Student: The target is a ChsH2 C-terminal OB-fold domain-containing protein from Sphingomonadales, with this sequence: MSALIGARNRETGQIFFPLPLTPDDNIEPVTLGTRGTVWTYTVQRFPPKPPYIGPTDPERFKPYVVAYVSLPGQTMVESRLTGVEPDDVKIGMEVEFTVIPLDPDAPLEEQKLIHAFKPVQGE

The starting minibinder is: QLSNYYGDGEAFFALRLIYYLRKKGLSKKEIKKIVKKERKKKFGNYELEIYLKEKQTVPKNAYASFQ

A model of the two together, with the target as the first chain:
């Protein structure tokens, strides 16, 4: 579990994300790079309305960042950021792929994993 | 199992719309106004903080479709 799987259009060479469930003959899978930069981001400071499935309890909810992460030479992907407080995020920040639980307080057998990006260590 | 779903299509919608509008050459102020209006139409009243620069490089290879 080490990278996202995107898609390439064989005719144009354009890379996009995600890989469609039923790709046609012109769509091939491609492993996306694990490092990128924050292009633009948003901060959710209050629990979103349904169908949001993460923590909704005001005492448990933590503001979170959803960024558009640019993967050099490939595409951009939407992803949560982790390992950085919302106020410390900067456009252009270098980040790397990881996996986190959507709700770390949920029972382990019920946890849903999501992709995320975290600041590159040693920056 | 990886899960890309966290029930917040508003953030994904906003990010893709920002990219689309940047490709059209709109300013930061114009983008924020349009994104707020379109989010309200599609998702209802919803608070989402949006962070973008006055000017920024627009990646050529990014996915531009917004739906």
């Amino acid at each position: 579990m080490s990278a996202l799987i995107g898609a390439r259009n064989r005719e144009t060479g354009q890379i996009f994300f995600p890989l469609p469930l039923t790709p046609d003959d012109n769509i091939e899978p491609v492993t996306l790079g694990t490092r990128g930069t924050v292009w633009t981001y948003t901060v959710q400071r209050f629990p979103p309305k349904p169908p949001y499935i993460g923590p909704t309890d005001p005492e448990r909810f933590k503001p979170y960042v959803v960024a558009y992460v640019s993967l050099p030479g490939q595409t951009m992907v939407e992803s949560r950021l982790t390992g950085v407080e919302p106020d410390d995020v900067k456009i252009g920040m270098e980040v790397e792929f990881t996996v986190i639980p959507l709700d770390p307080d949920a029972p382990l057998e019920e946890q849903k994993l999501i992709h995320a990006f975290k600041p590159v260590q040693g920056e | 199992q990886l899960s890309n779903y966290y029930g917040d299509g508003e953030a994904f919608f906003a990010l893709r719309l920002i990219y689309y509008l940047r490709k059209k050459g709109l300013s930061k102020k114009e983008i924020k106004k349009i994104v707020k209006k379109e989010r309200k139409k599609k998702f209802g009243n919803y608070e989402l903080e949006i962070y973008l620069k006055e000017k920024q490089t627009v990646p050529k290879n990014a996915y531009a479709s917004f739906q």

Where do they meet?

Tutor: Mostly on the target's strands. The binder's first helix covers target Trp39, Val66, Tyr68 and Glu78, and a short binder strand pairs with target Tyr41 and Val43. Binder loops reach target Val99 and Ile114, as well as Phe16 and Met76. Every structure and binding effect here is computed, not measured.

Student: The first candidate has Ser3→Tyr and Lys53→Glu, both in binder loops. Ser3 grazes target Leu113, and Lys53 rests on target Ile91. What happens?

Tutor: The predicted effect is positive, and both swaps enter the best design so far. Tyr3 meets target Phe17 and Pro18, while Glu53 stays against Ile91. The ring plausibly offers more surface to bury, though neither swap is tested alone.

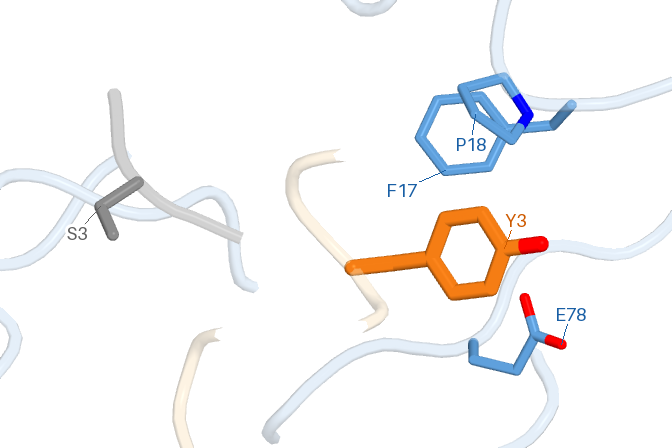
Ser3→Tyr, with the old side chain gray, the new one orange, and target Phe17, Pro18 and Glu78 blue. Each close-up shows one of several predicted models, with close polar atoms joined by dashes; the text counts only contacts that most of the models share.

Student: What about Tyr3→Asn with Arg22→Phe? Tyr3 lies against target Phe17 and Pro18, and Arg22, in the helix, against target Trp39.

Tutor: That is a poorer predicted binder, so it is dropped. Phe22 still touches Trp39, but Asn3 only brushes target Ile114. Losing the aromatic contact at position 3 may be the cost.

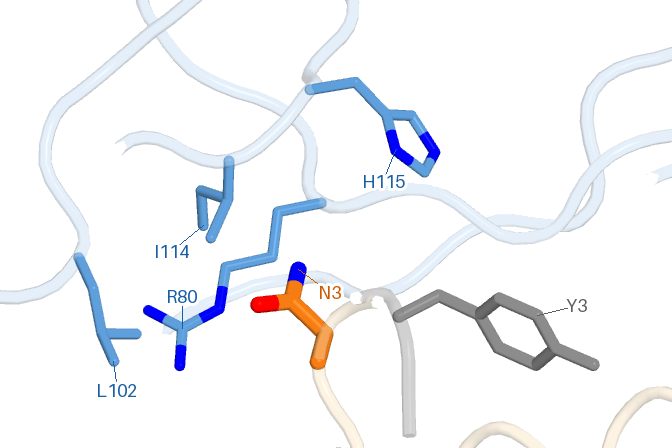
Tyr3→Asn, with target Arg80, Leu102, Ile114 and His115.

Student: And the loop swaps Asp8→Ser and Leu48→Val? Asp8 hydrogen-bonds to target Tyr64, touches Val66 and forms a salt bridge with Arg80. Leu48 covers target Thr42 and Gln44.

Tutor: The pair is computed to be unfavorable. Ser8 has no lasting contact and Val48 reaches only Thr42, although the backbone of binder Gly7 picks up a bond to Tyr64. Shorter reach and the lost charge pair could both matter.

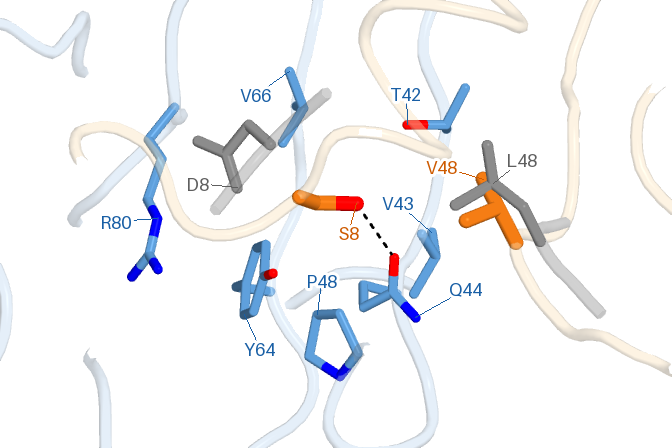
Leu48→Val and Asp8→Ser, with target Thr42, Gln44, Tyr64 and Arg80.

Student: Binder Ala11, in the helix, sits on target Val66, and Glu53 on target Ile91. How do Ala11→Leu and Glu53→Leu fare?

Tutor: This candidate is less likely to bind, by the model. Leu11 adds target Tyr64 and Leu53 keeps Ile91. Elsewhere, binder Tyr5 gains target Tyr52, while binder Leu48 loses target Gln44. These contacts don't clearly explain the decline.

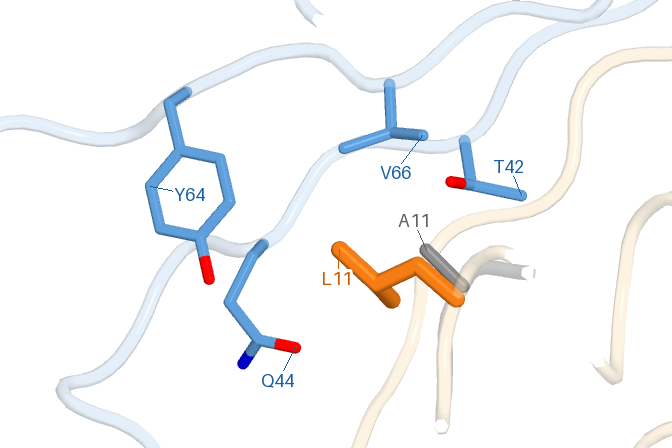
Ala11→Leu, with target Thr42, Gln44, Tyr64 and Val66.

Student: In the binder's strand, Ile50 skims target Tyr41 and Thr42, while Tyr51 pairs with Tyr41 through the backbone and leans on it and Val43. What do Ile50→Met and Tyr51→Thr do?

Tutor: The result is far inferior by the score. The binder cannot be placed reliably, so there are no new contacts to read. Perhaps the large ring steadies the strand pairing, but the methionine may share the blame.

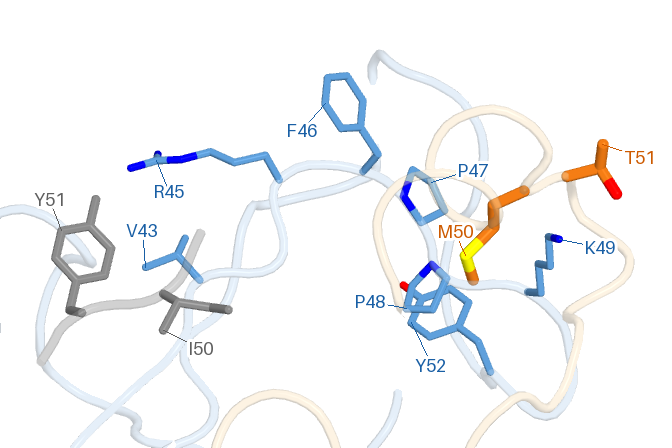
Tyr51→Thr and Ile50→Met, overlaid on the earlier pose, with target Val43, Arg45 and Phe46.

Student: What of Pro59→Thr alone? That loop proline nestles against target Trp39 and Met76.

Tutor: Its predicted effect is negative. Thr59 leaves both and hardly reaches target Ser70. Proline's rigid, nonpolar ring probably suits this hydrophobic patch better than a small polar side chain does.

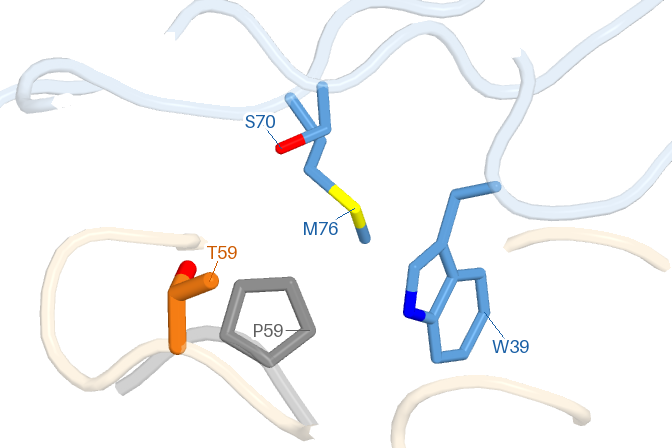
Pro59→Thr, with target Trp39, Ser70 and Met76.

Student: Binder Tyr6, in a loop, now touches target Lys112, and Arg22 still touches target Trp39. What about Tyr6→Pro with Arg22→Lys?

Tutor: This is a better predicted binder and becomes the best design so far. Pro6 just brushes target Pro51, Lys22 keeps Trp39, and binder Tyr5 gains target Tyr52. Proline may restrain the loop in a useful shape, though its share can't be separated from the lysine's.

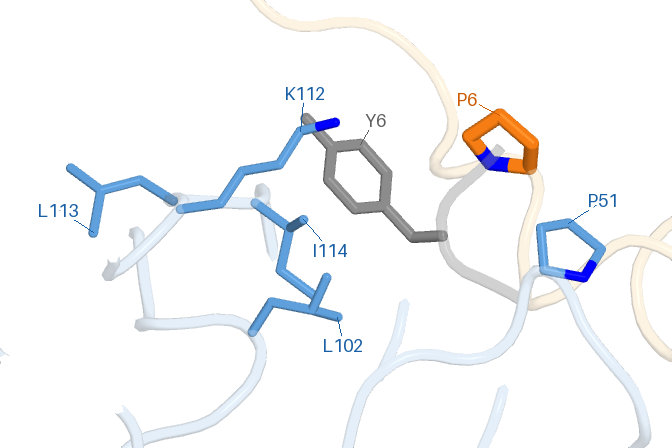
Tyr6→Pro, with target Pro51, Leu102, Lys112 and Ile114.

Student: And Phe12→His, in the helix? The phenylalanine lies over target Val66 and Glu78.

Tutor: The swap is computed to be favorable and is carried forward. His12 keeps only Glu78, and binder Tyr5 lets go of target Tyr52. A polar ring may be a better neighbor for that carboxylate than a hydrophobic one, even with less contact.

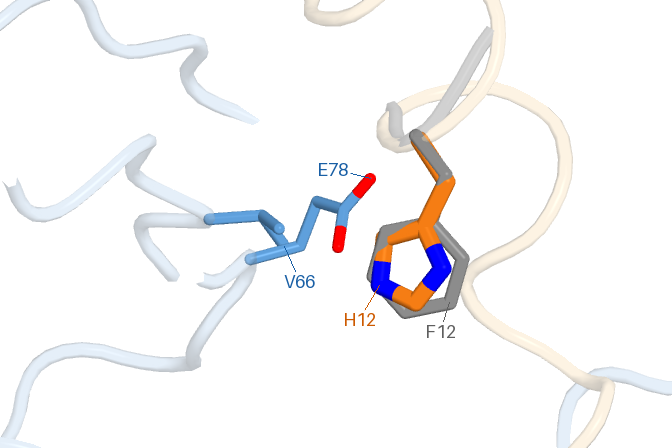
Phe12→His, with target Val66 and Glu78.

Student: Leu2, in the binder's N-terminal loop, sits among target Met1, Val99, Leu113, Ile114 and His115. What does Leu2→Ile do?

Tutor: It makes the design much less likely to bind, by the model. Ile2 has the same partners, but the loop shifts. Binder Tyr3 and Tyr5 leave target Leu102, and Tyr5 loses its hydrogen bond to target Ile53, while binder Asn4 and Pro6 find new contacts. Isoleucine branches closer to the backbone, which may force this rearrangement.

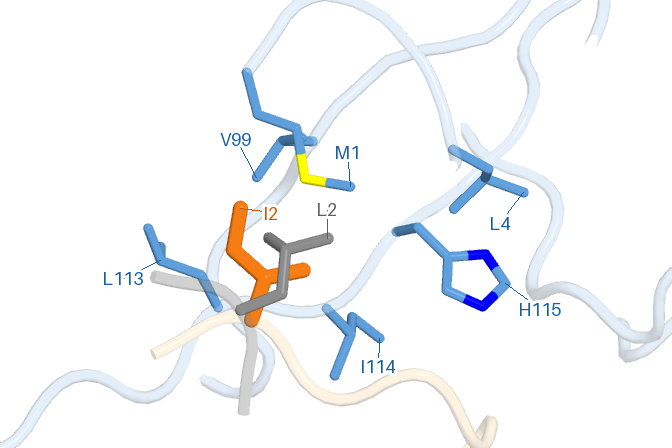
Leu2→Ile, with target Met1, Val99, Leu113, Ile114 and His115.

Student: How about Tyr51→Phe with Glu53→Lys? Tyr51 contacts target Tyr41 and Val43, and Glu53 target Ile91.

Tutor: The predicted effect is about neutral, so the best design so far stands. Those contacts persist, as does the backbone bond to Tyr41. Unless the swaps offset each other, neither the hydroxyl at 51 nor the sign of the charge at 53 seems important.

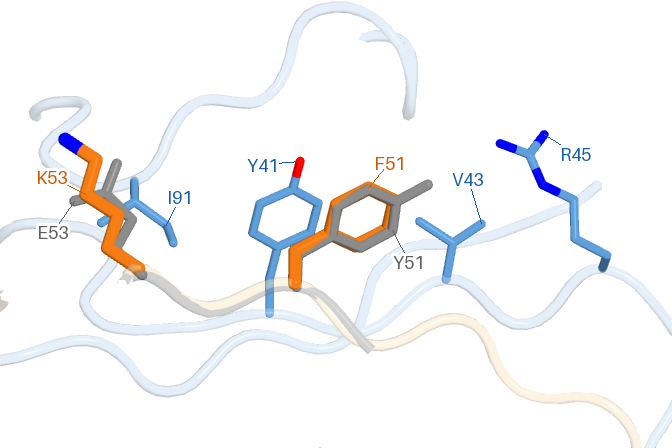
Tyr51→Phe and Glu53→Lys, with target Tyr41, Val43, Arg45 and Ile91.

Student: What happens with Leu2→Ala and Ala14→Ile? Leu2 occupies its site between target Val99 and His115, and Ala14, in the helix, grazes target Thr42.

Tutor: That candidate is inferior by the score. Ala2 retains only His115, and Ile14 still only grazes Thr42. Binder Tyr5 and Pro6 gain contacts, but binder Tyr3 loses its backbone pairing with target Leu113. Alanine is probably too small to anchor the loop.

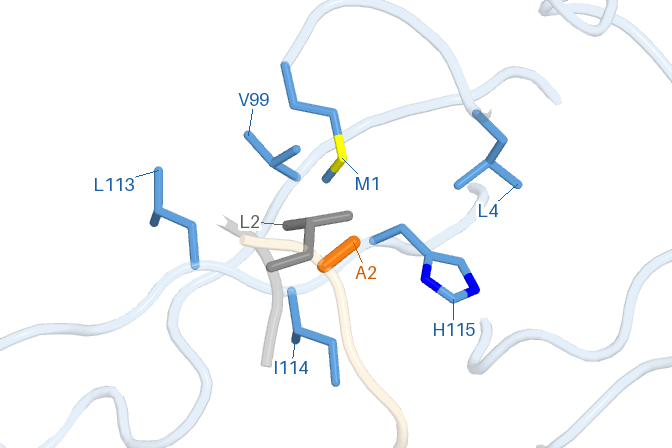
Leu2→Ala, with target Val99, Leu113, Ile114 and His115.

Student: In the binder's helix, Leu15 contacts target Thr40 through Thr42, Val66 through Tyr68, and Glu78. Binder Arg16 forms a salt bridge with that glutamate. What of Leu15→Val and Arg16→Phe?

Tutor: They give a far poorer predicted binder. Val15 keeps just Thr40, Tyr68 and Glu78, while Phe16 scarcely meets Tyr68. Underfilling the center of the interface and removing the salt bridge are both plausible causes.

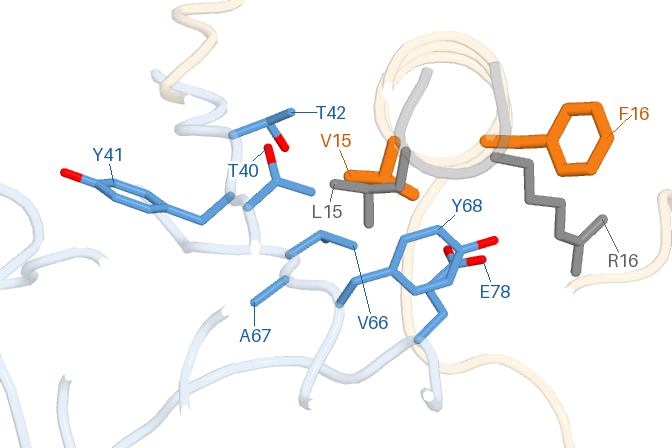
Leu15→Val and Arg16→Phe, with target Thr40, Val66, Tyr68 and Glu78.

Student: And Ala14→Gln with Glu49→Ala? Ala14 lightly touches target Thr42. Glu49, in the binder's strand, pairs with the backbone of target Val43 and forms a salt bridge with target Arg45.

Tutor: The predicted effect is strongly negative. Gln14 gains a hydrogen bond to Thr42, but Ala49 has no stable contact, and binder Tyr51 loses its backbone bond to target Tyr41. The strand seems to loosen, perhaps because the salt bridge is gone or because glutamine crowds it.

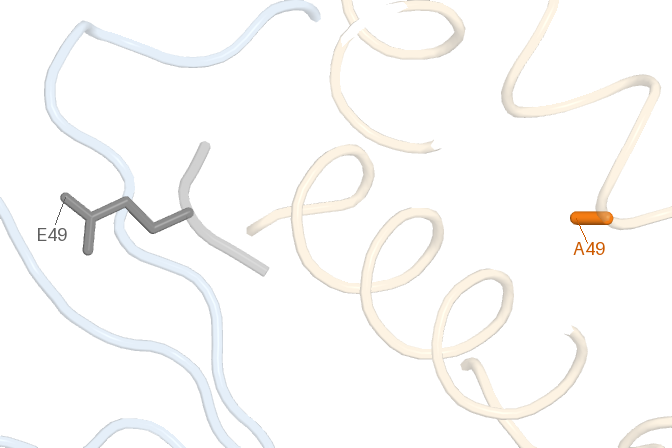
Glu49→Ala, with the old binder overlaid on the new pose.

Student: Gln56, in a binder loop, rests on target Trp39 and hydrogen-bonds to its backbone and to Thr40. How does Gln56→Phe do?

Tutor: It is computed to be unfavorable. Phe56 touches target Trp39 and Ile91, but its ring cannot make those bonds, and binder Asn61 loses its bond to target Thr75. Nonpolar contact apparently doesn't repay the loss.

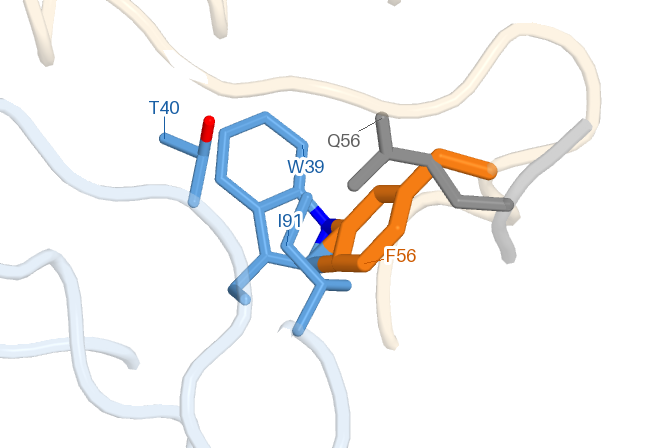
Gln56→Phe, with target Trp39, Thr40 and Ile91.

Student: What about the loop swaps Asn45→Phe and Asn61→Leu? Asn45 skims target Gln44 and Pro48, and Asn61 bonds through its backbone to target Thr75.

Tutor: By the model, this candidate is less likely to bind. Phe45 merely brushes target Lys49. Leu61 trades the bond for contact with target Met76, while binder Ala62 moves from Met76 to target Gln14. That shift of the loop may be responsible.

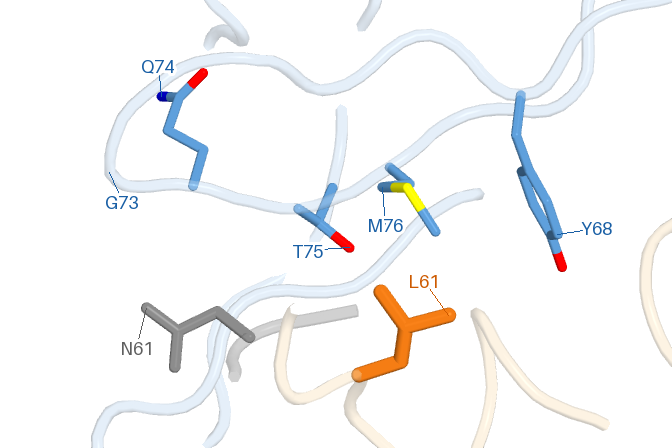
Asn61→Leu, with target Tyr68, Thr75 and Met76.

Student: And Leu2→Lys with Tyr3→Thr? Leu2 sits in its site by target Val99. Tyr3 now touches target Leu102, Lys112 and Ile114 and pairs with the backbone of Leu113.

Tutor: The pair is inferior by the score. Lys2 finds no consistent partner and Thr3 only grazes target Glu78, which loses its salt bridge with binder Arg16. Binder Asn4 now bonds to target His115 instead. A charge probably suits the largely nonpolar site poorly, and the missing ring may add to the cost.

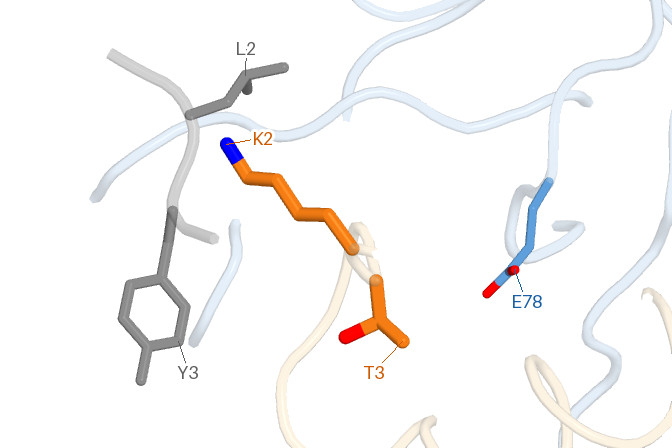
Leu2→Lys and Tyr3→Thr, with target Glu78.

Student: Binder Asp8 touches target Val66 and forms its salt bridge with Arg80, while binder Glu47, also in a loop, skims target Phe46. What do Asp8→Tyr and Glu47→Trp give?

Tutor: A poorer predicted binder. Tyr8 lies on target Val66 and Glu78, and Trp47 on Phe46. Binder His12 gains a hydrogen bond to Glu78, but the salt bridges to Arg80 and Glu78 disappear, which may outweigh the added contact.

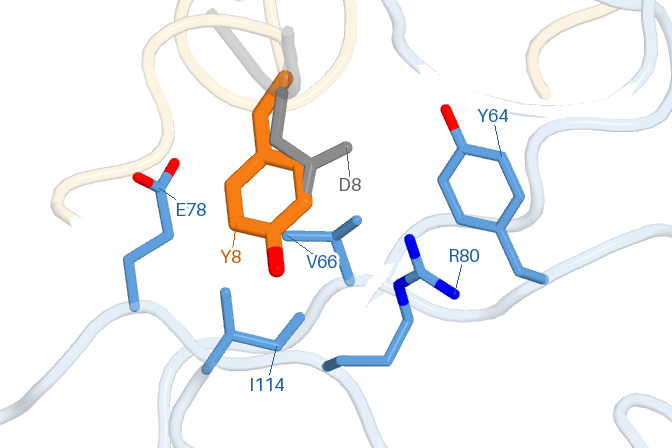
Asp8→Tyr, with target Tyr64, Val66, Glu78 and Arg80.

Student: Which design is best overall?

Tutor: The one carrying Ser3→Tyr, Tyr6→Pro, Phe12→His, Arg22→Lys and Lys53→Glu. It is a far better predicted binder than the start, with a confidently modelled interface. Its sequence is: QLYNYPGDGEAHFALRLIYYLKKKGLSKKEIKKIVKKERKKKFGNYELEIYLEEKQTVPKNAYASFQ

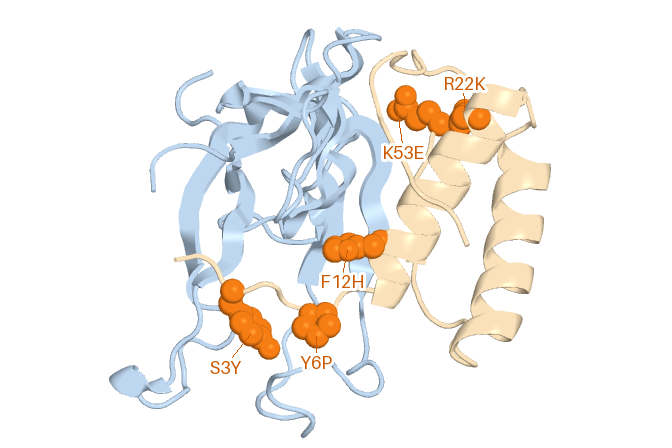
The final complex, with the target pale blue, the binder pale orange and the changed side chains as orange spheres.

Student: So what does this target want from a binder?

Tutor: The predictions favor a helix with leucine at 15 against the target's strands, and the polar ring of His12 beside target Glu78. They favor complementary charges: binder Asp8, Arg16 and Glu49 facing target Arg80, Glu78 and Arg45, respectively. They also favor a paired strand with an aromatic ring at 51. Apart from His12, this evidence comes from combined swaps, so individual contributions are inferred.

In the binder's loops, single swaps support leucine at 2 near target Val99, a hydrogen-bonding glutamine at 56, and proline at 59 against target Trp39 and Met76. Tyrosine at 3 and proline at 6 look helpful, with less certainty, while position 53 seems to accept either charge.

The predictions argue against shrinking or reshaping the leucine anchors, loosening the strand, and trading salt bridges or hydrogen bonds for hydrophobic bulk.